Mutations in a minibinder against a MaoC-like protein

The site on this MaoC-like domain-containing protein from Pseudonocardiaceae poses a mixed chemical problem. A binder must cover greasy helical surfaces, satisfy the backbone of an exposed strand and accommodate the charged residues around both. All structures and effects described here come from a structure prediction model, and real binding may differ.

Target sequence: MSAAEPADRVAAVGDELPPFTAVADPEHMKTIAALLGDPNMIHLDPNVSAALGFGERVVNQGPINLGWVHTMLVRWAGGADRVRSSRFRFRDNVFGGERVVAGGRVTAVGSGEIECEVWLDVERDGVVVRAVSGTAVVARVGRA

Starting binder: MDFSKEALKLFVEFFKEEVGDDDEVSEEDVQEFLNILKELMLHQGPGGEIDIKFSPKIIKILVLFLEILDKFSKIFNR

Predicted complex (target, then binder):
């Protein structure tokens, strides 16, 4: 069965990429802060987050948010070497404990590459908030 | 930009053990990745919009990092 292989996929403008879901884990936030030596308490202390207007929840590090989008892309593309480029904007925060959904949609199909819009959405209090938006270019194996 | 020598050494050893040596990822690539993460942490502030572009090699390392992060967290925090 080869339906999931990029080489066998026929891409069309408007196609949605298979989504990737995760939950923001405050323990991972502590590990990243310690690894990188980043004393920024918005990732570690809900009281600091509350004082800065984010509520009593820790803020996920932006690189983790980008990593979830890239996990979706790499799985869809069939390998990191097939993701030619990607560009992103941080639009909103992700807080500890929140469920996120990385998604994307094909916006153009060229002779050697596929262009996508991509995003990371958060389910917050019954609504969807876009935390990250971006674009990506993925290698197209073979020409139709 | 400085990293804790002990934390960096532990991470690099763990990353190479979990990823294996058949990947085209060097110790220097991991160091570059960590520098990029640290730079991103400086610019991720609330309400900020940042136009960020990654190379394919950095994308690979980022995805692998997240796949092993839970396991690394358990070992690192002991």

The binder presents three helices and a short strand. Each step introduces mutations into the baseline, the best binder up to that point.

Step 1. Together, p.Leu8Ile, p.Leu62Met and p.Phe76His decrease predicted affinity. Met62, in helix 3, retains target Gly67 and His70 and adds Leu66. However, Ile8 gives up a marginal contact with target Leu35, and His76 loses the phenyl ring's contact with target Ala34. Reduced nonpolar coverage may be responsible, and the baseline stays.

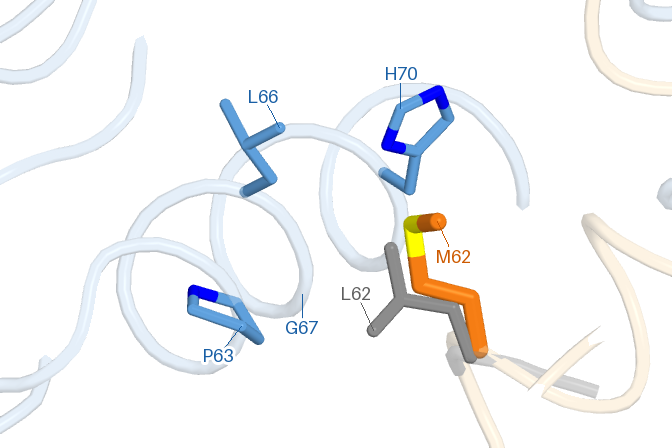
The p.Leu62Met site with target Leu66, Gly67 and His70, showing the old side chain in gray, the new in orange and target residues in blue. These views use one predicted model apiece and draw its polar contacts as dashes; some don't hold up in repeat predictions, and the text doesn't count them.

Step 2. With p.Met41His in helix 2, the modelled interaction gets weaker. Methionine lies against target Gln61 and Pro63, whereas histidine turns to Leu36, Asp38 and His43, hydrogen bonding to Asp38. The new bond apparently cannot repay the abandoned packing, and the mutation is dropped.

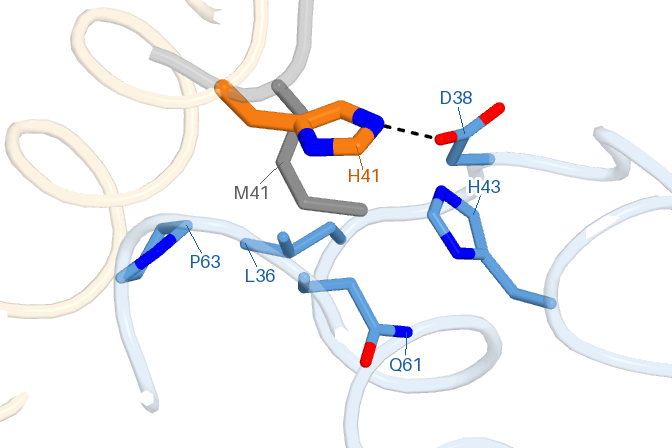
The p.Met41His site among target Leu36, Asp38, His43, Gln61 and Pro63.

Step 3. The mutation p.Phe72Gln is predicted to be damaging and is not kept. The helix 3 phenylalanine rests on target Thr31, which glutamine only grazes. A flexible amide is probably a poor substitute for a broad nonpolar face.

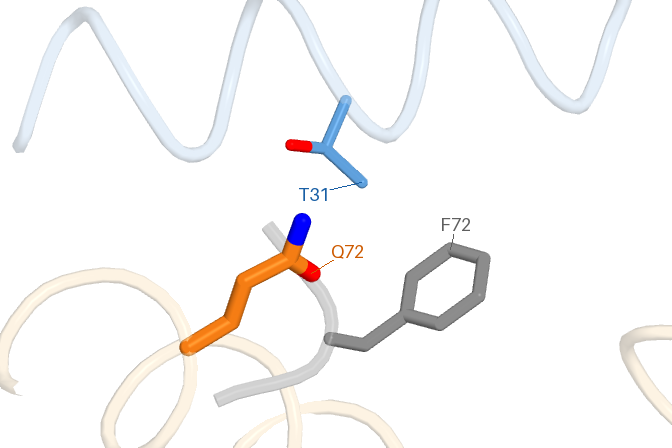
The p.Phe72Gln site beside target Thr31, with the old binder overlaid on the new pose.

Step 4. Combining p.Leu37Lys, p.Ile59Val and p.Phe76Tyr sharply decreases predicted affinity, so the baseline stands. Lys37 hydrogen bonds to the backbone of target Leu36 but leaves Pro63, while Tyr76 loses target Ala34. Val59 keeps target His70 and Val83 and adds Ala80. Replacing a leucine that bridges hydrophobic residues with a charged one is a plausible cost, though it is not isolated.

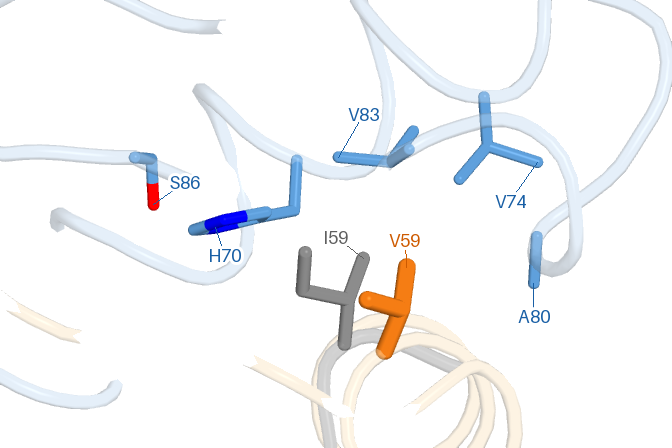
The p.Ile59Val site with target His70, Ala80 and Val83.

Step 5. The modelled interaction gets stronger with p.Met41Asn, p.Gly48Ala and p.Ile52Val, and all enter the baseline. Like histidine earlier, Asn41 reaches target Leu36 and hydrogen bonds to Asp38, but this smaller residue also preserves the Gln61 and Pro63 contacts. The binder strand changes register: Ala48 gains backbone pairing with target Phe90, and position 52 switches its pairing from target Phe88 to Ser86. Either rearrangement could contribute.

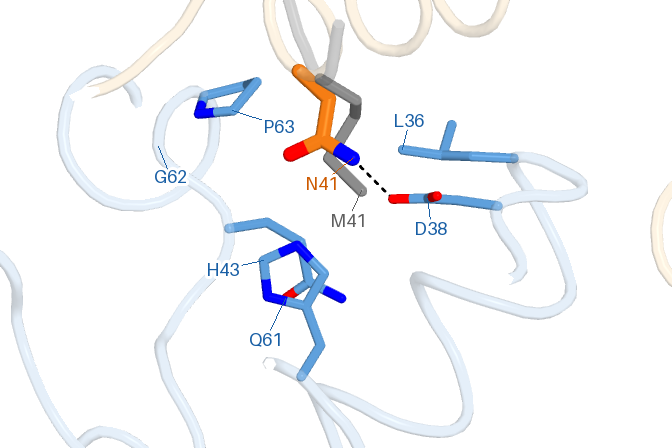
The p.Met41Asn site with target Leu36, Asp38, Gln61 and Pro63.

Step 6. Predicted affinity is essentially unchanged by p.Ile50Val, which is not adopted. Both strand residues pair with the backbone of target Phe88 and touch Phe90, suggesting that isoleucine's extra carbon adds little.

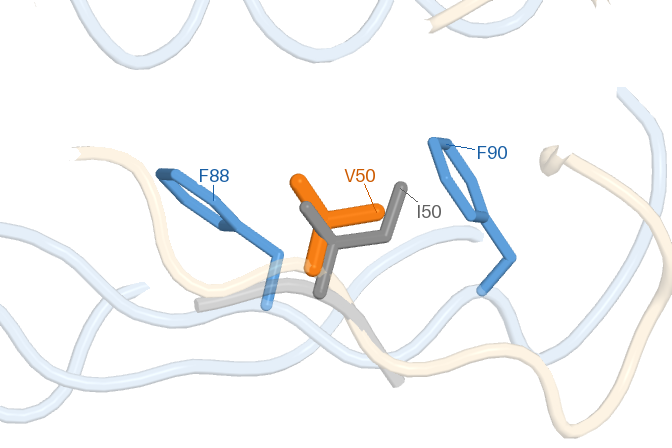
The p.Ile50Val site beside target Phe88 and Phe90.

Step 7. Introducing p.Phe65Ile in helix 3 weakens the modelled interaction. Phenylalanine covers target Leu35, while isoleucine merely brushes Ile32, and binder Phe72 also loses Leu35. Hydrophobicity without the ring's reach seems insufficient, so Phe65 remains.

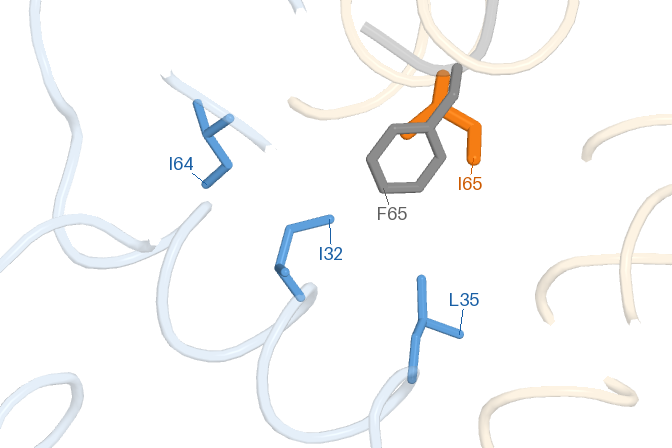
The p.Phe65Ile site with target Ile32, Leu35 and Ile64.

Step 8. The set p.Gln44Ser, p.Asp51Asn and p.Ser73Thr is predicted to be advantageous and is carried forward. Ser44 stays against target Gly62 and Phe90 without glutamine's hydrogen bond to the Gly62 backbone. Asn51 replaces a salt bridge to target Arg87 with a hydrogen bond. Thr73 keeps the bond to target Thr31 and trades one to the Glu27 backbone for packing against Glu27 and His28. Closer fit may outweigh the polar losses, but no single mutation can be credited.

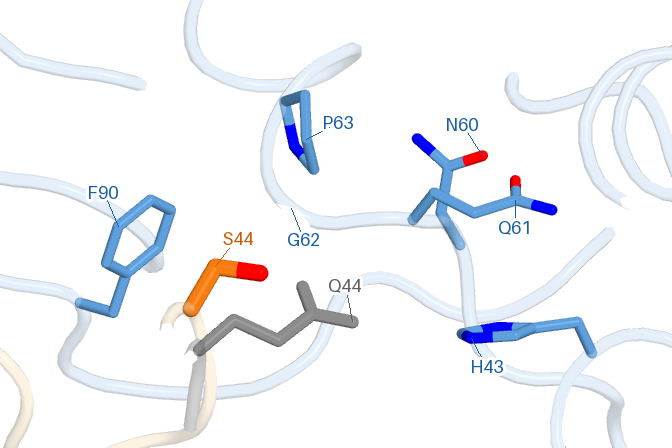
The p.Gln44Ser site with target Gln61, Gly62, Pro63 and Phe90.

Step 9. In helix 3, p.Leu66Met is predicted to be tolerated, without gain. Methionine fills the same hydrophobic spot over target Ile64, Gly67 and Trp68, and the baseline keeps leucine.

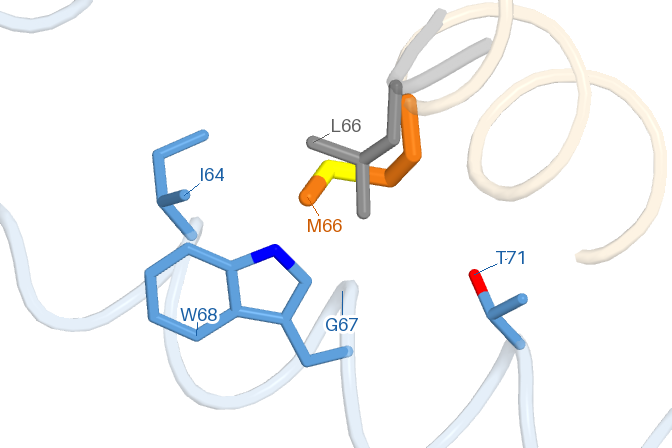
The p.Leu66Met site with target Ile64, Gly67 and Trp68.

Step 10. When p.Lys38Glu, p.Leu40Phe and p.Phe54Arg are combined, the modelled interaction gets much weaker, and none is retained. Glu38 has only slight contact with target Leu36, where lysine sat closely. Phe40 keeps target Pro63 and adds Leu66. In the loop, Arg54 loses the contact that phenylalanine made with target His70. Losing that ring or crowding position 40 could explain the decline.

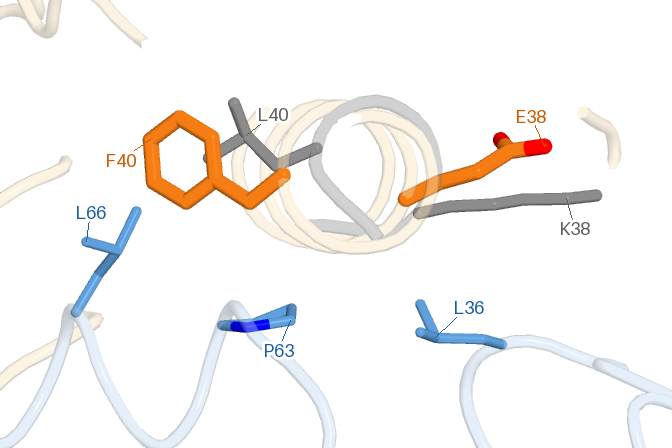
The p.Leu40Phe and p.Lys38Glu sites with target Leu36, Pro63 and Leu66.

Step 11. Applying p.Ser4Asp, p.Ile50Leu and p.Phe76Tyr leaves predicted affinity, and the baseline, where they were. Asp4 touches target Gly37 in place of serine's hydrogen bond to the Ala34 backbone. Leu50 preserves the contacts with target Phe88 and Phe90, while Tyr76 skims target Thr31 and Ala34. Tyrosine alone is therefore unlikely to explain step 4.

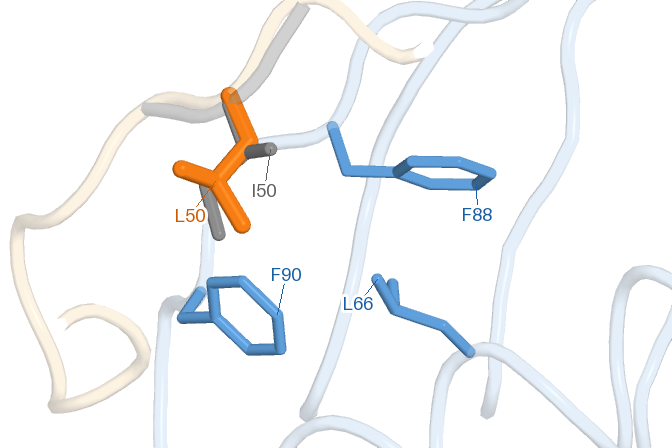
The p.Ile50Leu site with target Leu66, Phe88 and Phe90.

Step 12. The combination of p.Ile50Val, p.Leu62Phe and p.Val63Thr is predicted to be neutral and is set aside. Val50 maintains strand pairing, and Phe62 keeps target Gly67 while exchanging His70 for Leu66. Thr63, shaped much like valine, still meets target Thr71 and Val74, so coverage seems broadly conserved.

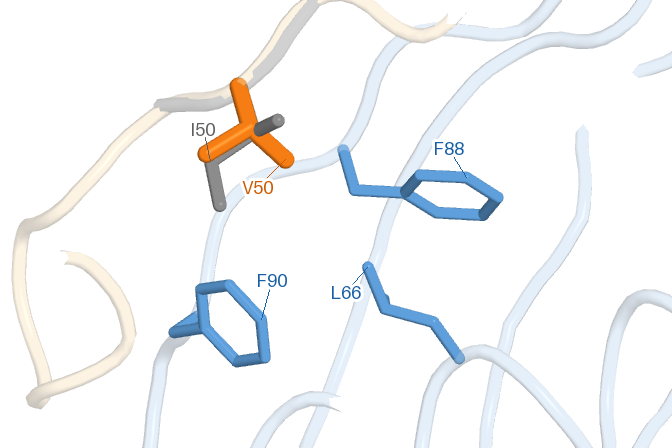
The p.Ile50Val site among target Leu66, Phe88 and Phe90.

Step 13. Predicted affinity increases with p.Leu8Gln, which joins the baseline. The helix 1 leucine scarcely reaches target Leu35, whereas glutamine lies against it and hydrogen bonds to its backbone. Binder Leu37 also regains target Pro63. A longer side chain with a polar tip appears to suit this edge of the hydrophobic patch.

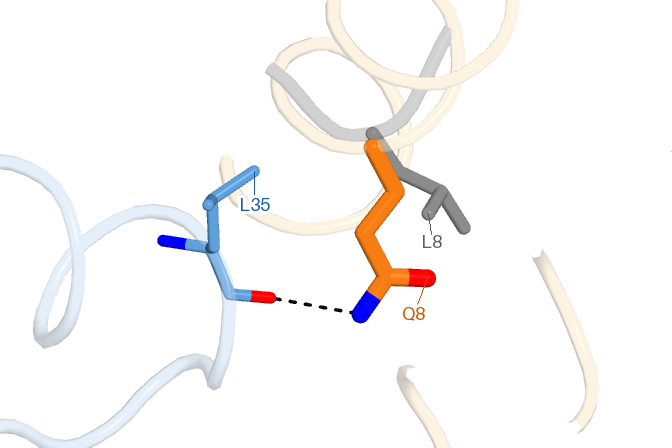
The p.Leu8Gln site beside target Leu35.

Step 14. On its own, p.Lys38Glu makes no appreciable difference to the modelled interaction and is not taken up. Both side chains touch target Leu36, presumably through their aliphatic stems. This points to the other mutations as the likelier liabilities in step 10.

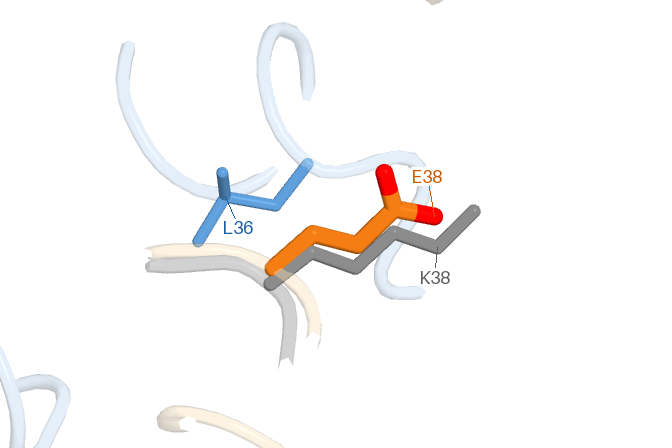
The p.Lys38Glu site beside target Leu36.

Step 15. Jointly, p.Leu37Asn, p.Phe54Leu and p.Leu66Ile are predicted to be damaging and are discarded. Asn37 keeps target Pro63 but loses Leu36, and Leu54 makes only glancing contact with target His70. Ile66 retains leucine's partners. Thinner packing at positions 37 and 54 would fit steps 4 and 10, although neither position is tested alone.

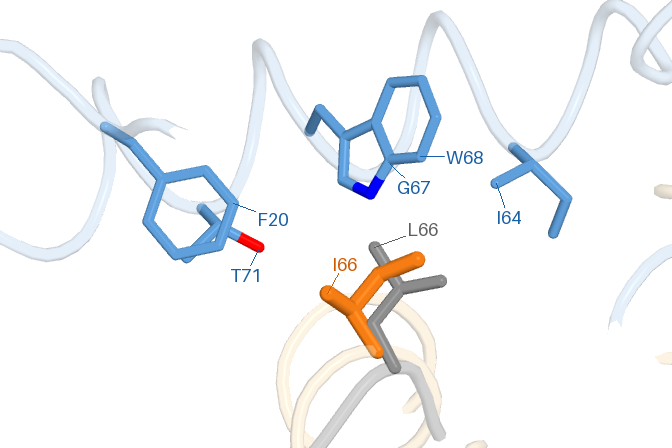
The p.Leu66Ile site with target Ile64, Gly67 and Trp68.

Step 16. The mutation p.Ser4Gln is predicted to be tolerated but does not displace the baseline. Serine sits loosely near target residues 34 to 37, while glutamine hydrogen bonds to the Leu35 and Leu36 backbone and touches Leu36 and Gly37. These added contacts do not explain the flat result.

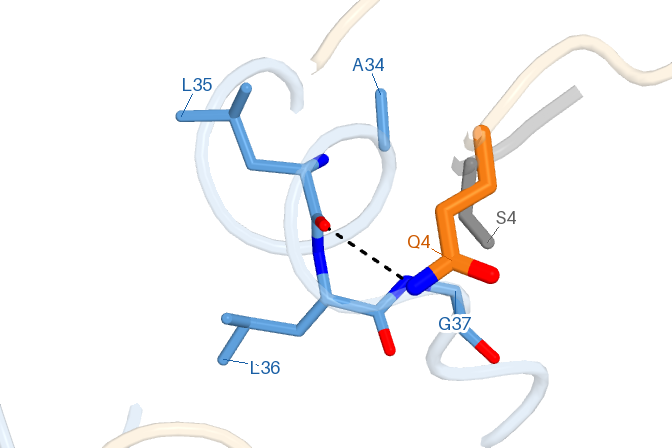
The p.Ser4Gln site with target Ala34, Leu35, Leu36 and Gly37.

The best design is the baseline from step 13, with far higher predicted affinity than the starting binder and a confidently modelled interface. It carries p.Leu8Gln, p.Met41Asn, p.Gln44Ser, p.Gly48Ala, p.Asp51Asn, p.Ile52Val and p.Ser73Thr.

Final binder: MDFSKEAQKLFVEFFKEEVGDDDEVSEEDVQEFLNILKELNLHSGPGAEINVKFSPKIIKILVLFLEILDKFTKIFNR

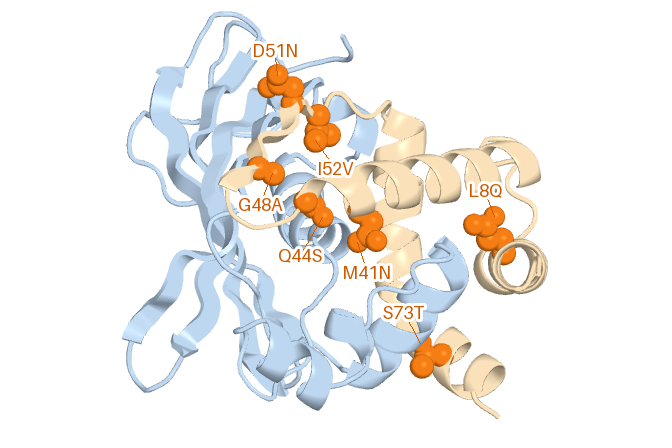
The final complex, with the target in pale blue, the binder in pale orange and side chains that differ from the start as orange spheres.

Against this target, the predictions favor a hydrophobic core bordered by neutral hydrogen bonding groups. Binder Phe65 and Phe72 supply rings over target Leu35 and Thr31, and position 66 takes leucine or methionine over target Ile64 and Trp68. On less direct evidence, binder Leu37 suits target Leu36 and Pro63, and Phe54 suits target His70. At the border, the predictions favor binder Gln8 at the target Leu35 backbone and, within combinations, Asn41 at target Asp38, Asn51 at Arg87 and Thr73 at Thr31. The binder strand pairs with target Ser86, Phe88 and Phe90, accepting valine, leucine or isoleucine at position 50. The changes to avoid are those that shrink the core rings, make core positions polar or gain a hydrogen bond at the expense of established packing.